Designing a minibinder against an archaeal phosphomethylpyrimidine kinase

A lone arginine is the most distinctive residue of this site, sitting on a helix beside a strand rich in threonine. The target is an archaeal phosphomethylpyrimidine kinase (phosphomethylpyrimidine phosphate kinase), and the binder is a 67-residue miniprotein. Nobody measured binding here; every structure and outcome came from computational prediction.

Target sequence: MTGTAPDPQTPPYALTIASSDSGGGAGIQADLKTMTRLGVYGGSVIVAATAQNTRGVEGSHVLPTESIRAQYEAVADDFDIAAVKLGMLATVEAVETVADCLADYDGPVVLDPVMVATSGDRLLDEDAVDAYDALFAQATLVTPNADEAEALTGVFPDSPAPVSEAADWFFDRGADAVLLKGGHVATDGDTVVDTLVTSTETTTFVNPRIDATATHGSGCTLSSAVTARLARGDDLTDAVRHGIEFTRATLAEPADVGEGAGSVNHLVGVGDGWTPDES

Starting binder: SLILEVQKAFEELRANNAKTLFEVEKDGNYLGIFKYKKDGLLIIYIIEKIGDSWEVTIKRIPLKDLQ

Predicted starting complex, target first:
């Protein structure tokens, strides 16, 4: 499928398992908005609820593991889940519960290994890394940024050899592919380089840098866009390319809402040929 | 820009004494197929210009896997 949007009456279903951002710029909110924009019916499993706006995070409440499991089971019992995105999972206990829930899931899994977004560094100790092993083993794609790759693997992916070394760390743990986001600048800082690595090939996406300050939600948007494209039946390279294209569009025309740090704009392009249906 | 990434890739081919099997360039796109004599690897380079963006794909295929 070369980019034909799904029939809106029979869309594929995708699931995001992540935490909630009450402000709406990131988290499951960004994931669901992205899935909808890409023609995919999105559902969610809420791991933690954050009290969050454009100026900061005032609180965070992790749901009990039995509640996380109950949400997953309700969705899995009723829907044919075409792809899964994993986002911020908050605690080791939640990570282990999600891995157990997904043990029998056969579809694509996109893991955004959010280590430091809102919970600090506690998911980066050896116990946290061990808990992630089961998720890496299930991952069709892991999408670390350069800092997350360094924190997990010990290697900062700033050139082709370190990129390959960092990717091997994930392959050794069972991941099928790795998208290293912004791991090295191709030249004098005018470009952004994202590198997709599989066991047999490397695809490097080189794009002009967008001078954006409103970047809240961009990681969630990228991983959920890739998830949505996989749910539509794209192969992995096409899903990543389309995901990068969508994310770049949301950065180029950022949302001007709230009084604090800006967010990516999931409404990008809506006015160009779409109006709300009033009927 | 892209030039540094391409330069690094071709330097690696030269350092490994690769044999060129096929290459073509047209309108900023490139396809190259190479063989490392010592390792039995087939290396395929694909460079595509897409507007102001580029994609550089490198495939490494052990020749034993092509049977």
């Amino acid at each position: 499928m070369t980019g034909t949007a799904p029939d809106p009456q029979t869309p594929p279903y995708a699931l995001t398992i992540a935490s909630s951002d009450s402000g709406g710029g990131a988290g499951i909110q960004a994931d669901l908005k992205t899935m909808t924009r890409l023609g995919v019916y999105g559902g969610s499993v809420i791991v933690a609820a954050t009290a969050q706006n454009t100026r900061g995070v005032e609180g965070s409440h992790v749901l009990p593991t039995e509640s996380i499991r109950a949400q997953y089971e309700a969705v899995a019992d009723d829907f044919d889940i075409a792809a899964v995105k994993l986002g911020m999972l908050a605690t080791v206990e939640a990570v282990e519960t999600v891995a157990d829930c997904l043990a029998d899931y056969d579809g694509p899994v996109v893991l955004d290994p959010v280590m430091v977004a809102t919970s600090g560094d506690r998911l980066l100790d050896e116990d946290a890394v061990d808990a992630y092993d089961a998720l890496f083993a299930q991952a069709t794609l892991v999408t670390p940024n350069a800092d997350e790759a360094e924190a997990l693997t010990g290697v900062f992916p700033d050139s082709p050899a370190p990129v390959s070394e960092a990717a091997d760390w994930f392959f050794d743990r069972g991941a099928d592919a790795v998208l290293l986001k912004g791991g090295h600048v191709a030249t004098d800082g005018d470009t952004v380089v994202d590198t997709l690595v599989t066991s047999t090939e490397t695809t490097t996406f080189v794009n002009p840098r967008i001078d954006a300050t409103a970047t809240h939600g961009s990681g969630c948007t990228l991983s959920s866009a890739v998830t949505a494209r996989l749910a539509r039946g794209d192969d992995l390279t096409d899903a990543v390319r389309h995901g990068i294209e969508f994310t770049r569009a949301t950065l180029a025309e950022p949302a001007d809402v709230g009084e604090g740090a800006g967010s990516v704009n999931h409404l990008v392009g809506v006015g160009d040929g779409w109006t709300p249906d009033e009927s | 820009s892209l030039i540094l990434e391409v330069q690094k890739a071709f330097e690696e081919l030269r350092a490994n004494n690769a044999k060129t099997l096929f290459e073509v360039e047209k309108d900023g796109n490139y396809l190259g197929i190479f063989k490392y004599k010592k390792d039995g690897l087939l290396i395929i380079y694909i460079i595509e210009k897409i507007g102001d963006s580029w994609e550089v794909t490198i495939k490494r295929i052990p020749l034993k896997d092509l049977q």

At the start, the binder's fourth strand paired with the target's strand, with binder W54, V56, I58 and R60 making backbone hydrogen bonds to target V206, T204, T202 and T200, respectively. Binder E55 formed a salt bridge with that arginine, R241, and binder K59 formed another with target E201. The binder's first helix reached target H184 and P160. Each round mutated the best design so far, called the incumbent, and was judged against it. All mutations were in the binder.

Round 1. L4Y and E5L changed the first helix, where L4 had no consistent partner and E5 lay against target H184 and hydrogen bonded to it. The variant scored level with the incumbent and was not kept. Y4 reached target S159 and A186, L5 met T204, and binder W54 settled against target V206. These additions may only have offset the loss at H184.

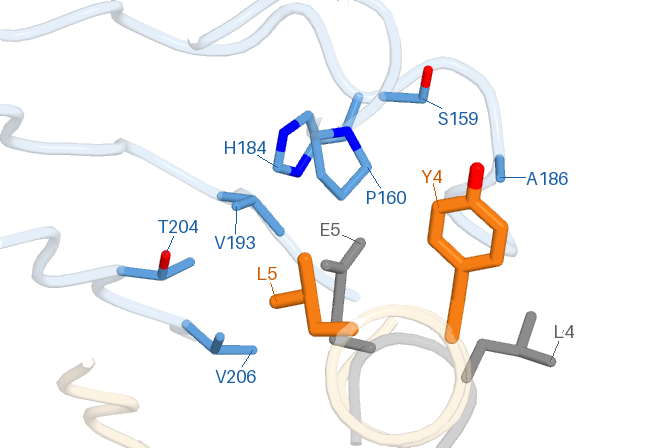
L4Y and E5L near target S159, H184, A186 and T204, with old side chains in gray, new ones in orange and target residues in blue. Here and below, any dashes link polar atoms that lie close in one sampled model; only those that persist from model to model count as bonds in the text.

Round 2. K8I replaced a first-helix lysine that rested on target P160. Predicted binding was essentially unchanged, so lysine stayed. Isoleucine touched the same proline and nothing more, probably offering the ring much the same hydrocarbon surface as the lysine's long stem.

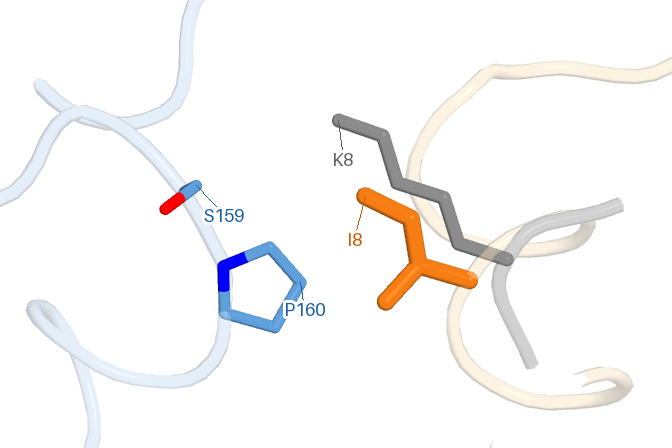
K8I beside target S159 and P160.

Round 3. E5H exchanged the glutamate bonded to target H184 for a histidine. This design scored neither clearly above nor below the incumbent, which remained. H5 leaned on target V185 instead, and binder W54 again met target V206. The glutamate's hydrogen bond therefore looked replaceable.

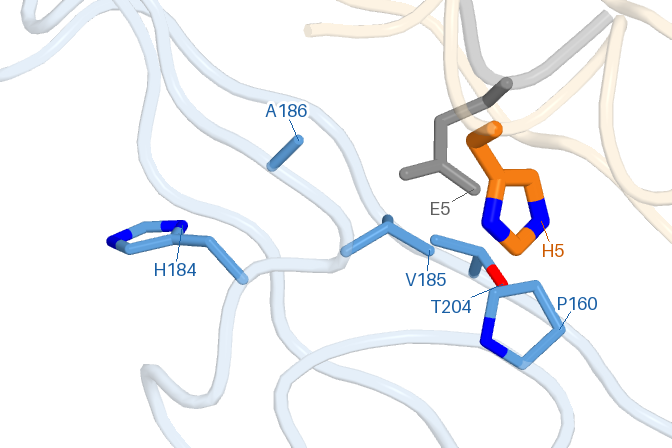
E5H with target H184, V185 and A186.

Round 4. D52L altered the loop just before the binder's fourth strand, where aspartate only grazed target P208. The result was a far better predicted binder and became the incumbent. Leucine sat against the proline, binder I3 gained contact with target V206, and binder R60 added a hydrogen bond to target T202. Binder S53 lost its packing against target N207 but kept its hydrogen bond. A nonpolar side chain likely suited the proline ring better than a carboxylate, which is costly to pull out of water, and the distant changes suggested an adjustment of the whole interface.

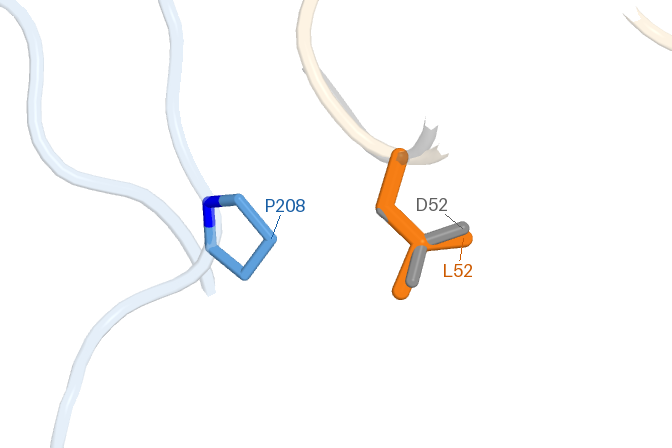
D52L next to target P208.

Round 5. S53M and I58L both fell in the fourth strand, where S53 hydrogen bonded to target N207 and the I58 backbone paired with T202. Together they were predicted to weaken binding and were dropped. M53 spread across target F205, N207, R241 and E245, and L58 kept the backbone pairing. However, the serine's hydrogen bond was gone, as was the one from binder R60 to target T202. Wider contact apparently did not repay those losses, though neither mutation could be blamed alone.

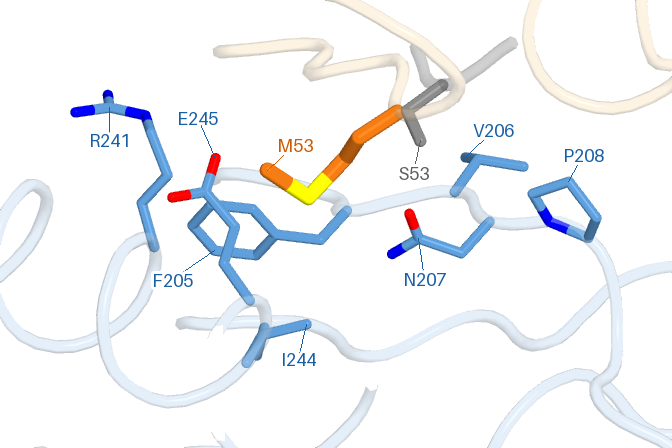
S53M among target F205, N207, R241 and E245.

Round 6. E5R reversed the charge of a helix residue that now touched target V206, while K59Y replaced the strand lysine salt bridged to target E201. The variant scored far below the incumbent. The prediction could not place this binder reliably, so there were no new contacts to explain the drop or to assign it to either mutation.

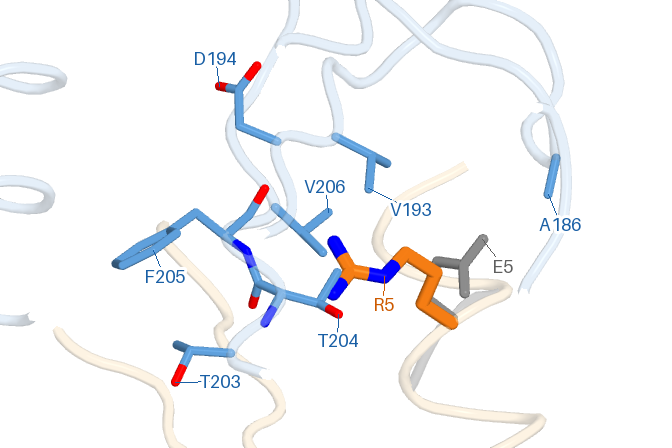
E5R overlaid on the earlier design's pose, near target V193, T204 and V206.

Round 7. E55T and R60N shortened two charged strand residues. E55 had lain against target F205 and bridged to R241, while R60 had bonded to target T202 and, through its backbone, T200. The double mutant was a poorer predicted binder. T55 retained only F205, and N60 only the backbone bond. Losing the salt bridge, the T202 hydrogen bond or both was the likely cost.

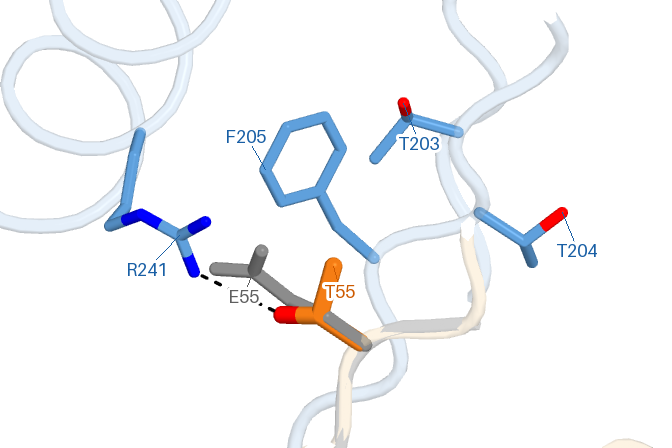
E55T facing target F205 and R241.

Round 8. I58V trimmed one carbon from a residue whose backbone paired with target T202. It made no appreciable difference to predicted binding, and isoleucine was retained. Valine, also branched and comfortable in strands, preserved the pairing. The salt bridge from binder K59 to target E201 disappeared without an evident penalty, suggesting that it contributed little.

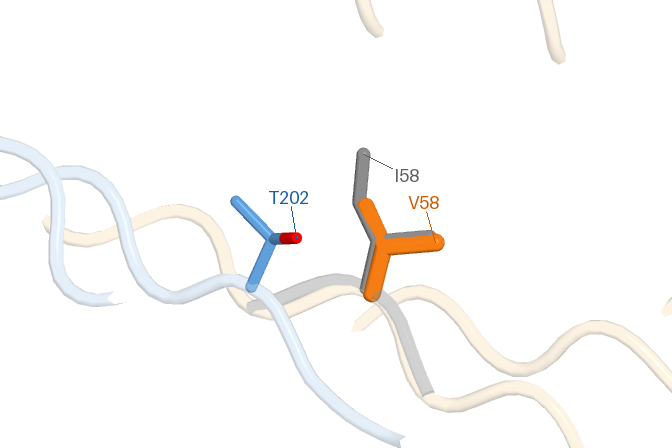
I58V opposite target T202.

Round 9. L52M swapped the loop leucine on target P208 for methionine. The two designs scored about alike, leaving leucine in place. Methionine covered the same proline, so this spot seemed to need a reasonably long nonpolar side chain more than one exact shape.

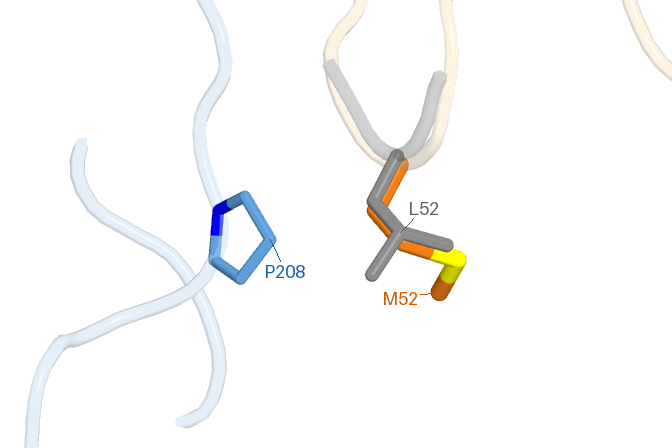
L52M alongside target P208.

Round 10. R60L removed the strand arginine that bonded to target T200 and T202. This was predicted to weaken binding greatly. Leucine held the backbone bond to T200, but the bond to T202 was lost. Elsewhere, binder L52 left target P208, binder L2 displaced I3 on target V206, and the K59 salt bridge broke, while binder S53 and T57 gained contact with target N207 and E201. Arginine probably helped hold the overall alignment. Asparagine had also lost the T202 bond in round 7 with a smaller drop, so the wider rearrangement may have added to the cost here.

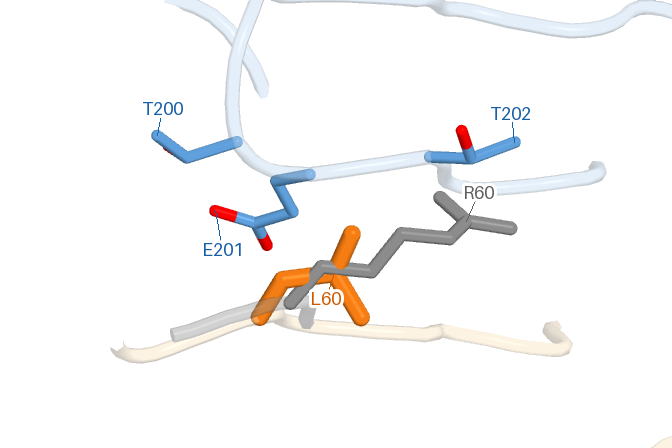
R60L with target T200, E201 and T202.

Round 11. V56Y put an aromatic ring in the middle of the fourth strand, where valine paired with the backbone of target T204. The variant scored below the incumbent. Tyrosine kept the pairing and added side-chain contact with T204, but binder E55 now touched target T203 and no longer nestled against R241, although their salt bridge survived. The bulkier residue may have disturbed its neighbor's fit.

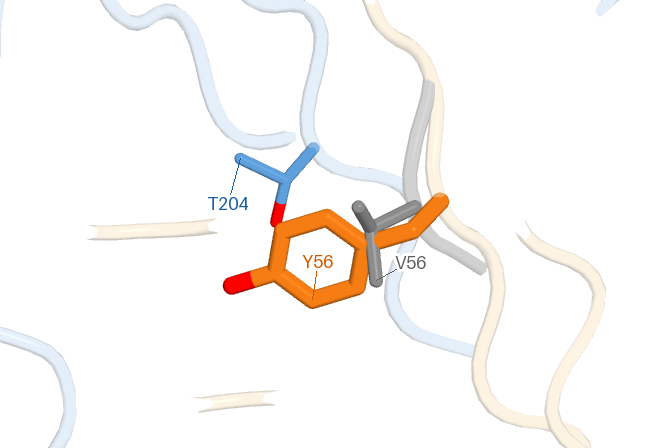
V56Y across from target T204.

Round 12. E55Q neutralized the glutamate that contacted target F205 and R241, and V56N changed the valine paired with T204. A poorer predicted binder resulted. Q55 touched target T203 and F205 but not R241, while N56 maintained the backbone bond. Binder R60 came against target E201, whose salt bridge with K59 was lost. Glutamine is close to glutamate in size, which pointed to the missing charge, but asparagine's low preference for strands could also have mattered.

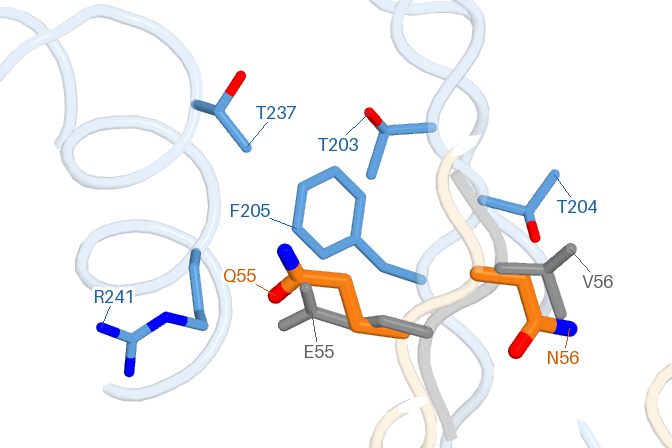
E55Q and V56N near target T203, T204, F205 and R241.

Round 13. I3P changed the loop leading into the first helix, where isoleucine touched target T191 and V206. It scored above the incumbent and was carried forward with D52L. Proline kept V206 but not T191, and binder E5 gained contact with target T204. The contacts alone did not clearly explain the gain; proline may have stiffened the approach to the helix.

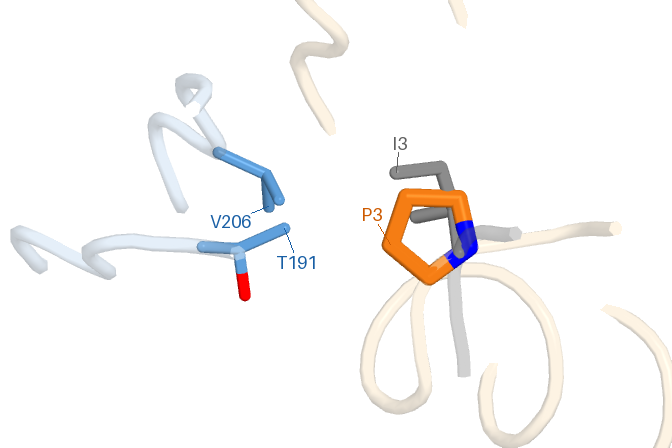
I3P beside target T191 and V206.

Round 14. E5F replaced the helix glutamate, by now resting on target V193 and T204. Predicted binding held about steady, and the incumbent stood. Phenylalanine contacted target V185, T204 and V206 but gave up V193. As with leucine in round 1, simply making this position hydrophobic did not appear to be enough.

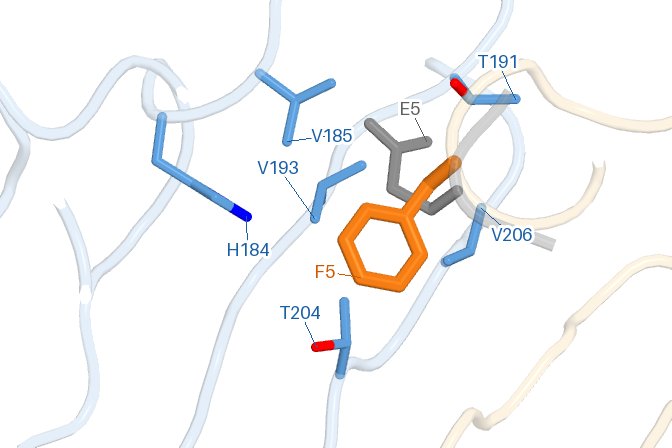
E5F among target V185, V193, T204 and V206.

Round 15. E55L substituted leucine for the glutamate lying between target F205 and R241. The mutation was predicted to weaken binding and was discarded. Leucine still touched F205 but lost R241, and binder E5 slipped off target T204. This single change supported what rounds 7 and 12 had suggested, that contact with F205 could not stand in for a negative charge facing the arginine.

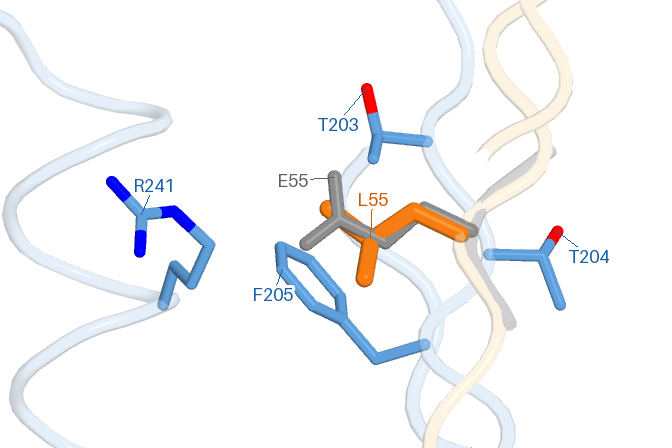
E55L near target F205 and R241.

Round 16. E5P and K8W went into the first helix, where E5 touched target V193 and T204 and K8 no longer had a stable partner. The pair was predicted to strengthen binding, giving a new incumbent. P5 fitted against target V185, V193, T204 and V206, W8 covered S159, P160 and V185, and binder W54 gained contact with target V206. Proline is often tolerated in a helix's first turn and may have suited the valine cluster, while tryptophan's broad ring could span two target loops. Neither was tested alone, so the credit belonged to the pair.

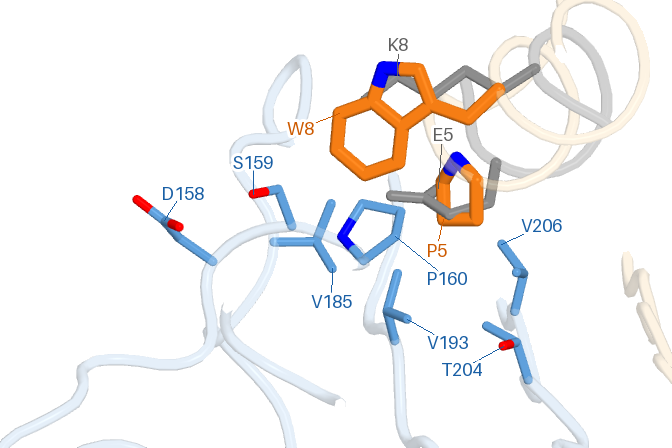
E5P and K8W with target S159, P160, V185, V193, T204 and V206.

The best design overall came from round 16. It carried I3P, E5P, K8W and D52L, had a confidently modelled interface, and was a far better predicted binder than the start.

Final binder: SLPLPVQWAFEELRANNAKTLFEVEKDGNYLGIFKYKKDGLLIIYIIEKIGLSWEVTIKRIPLKDLQ

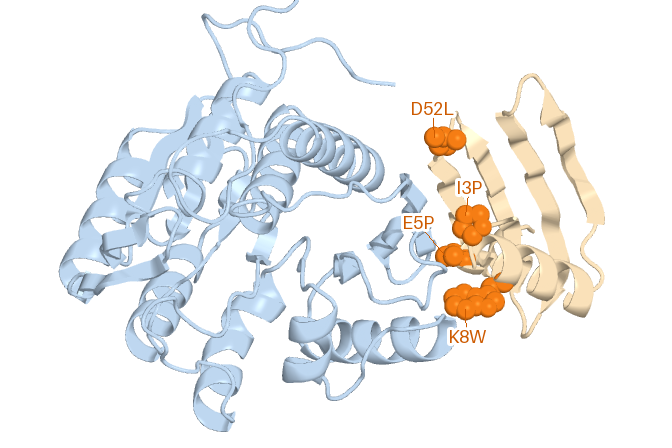
The final complex, with the target in pale blue, the binder in pale orange and side chains that differ from the start as orange spheres.

For this target, the predictions favored a binder strand paired with target T200 through V206 by the backbones of binder positions 54, 56, 58 and 60. Along that strand they preferred glutamate at 55, facing target R241, and arginine at 60, bonding to target T202. Compact branched residues suited 56 and 58, and a serine at 53 bonded to target N207 looked worth keeping, though it was never varied alone.

Around the strand, they favored nonpolar cover: leucine or methionine at binder 52 over target P208, proline at 3 by target V206, and proline at 5 together with tryptophan at 8 over the target's valines and P160. They argued against neutralizing binder position 55, putting leucine at 60 or tyrosine at 56, and combining E5R with K59Y. Extra contacts were a poor guide by themselves, especially when they came at the expense of the strand's polar interactions with target R241, T202 and N207.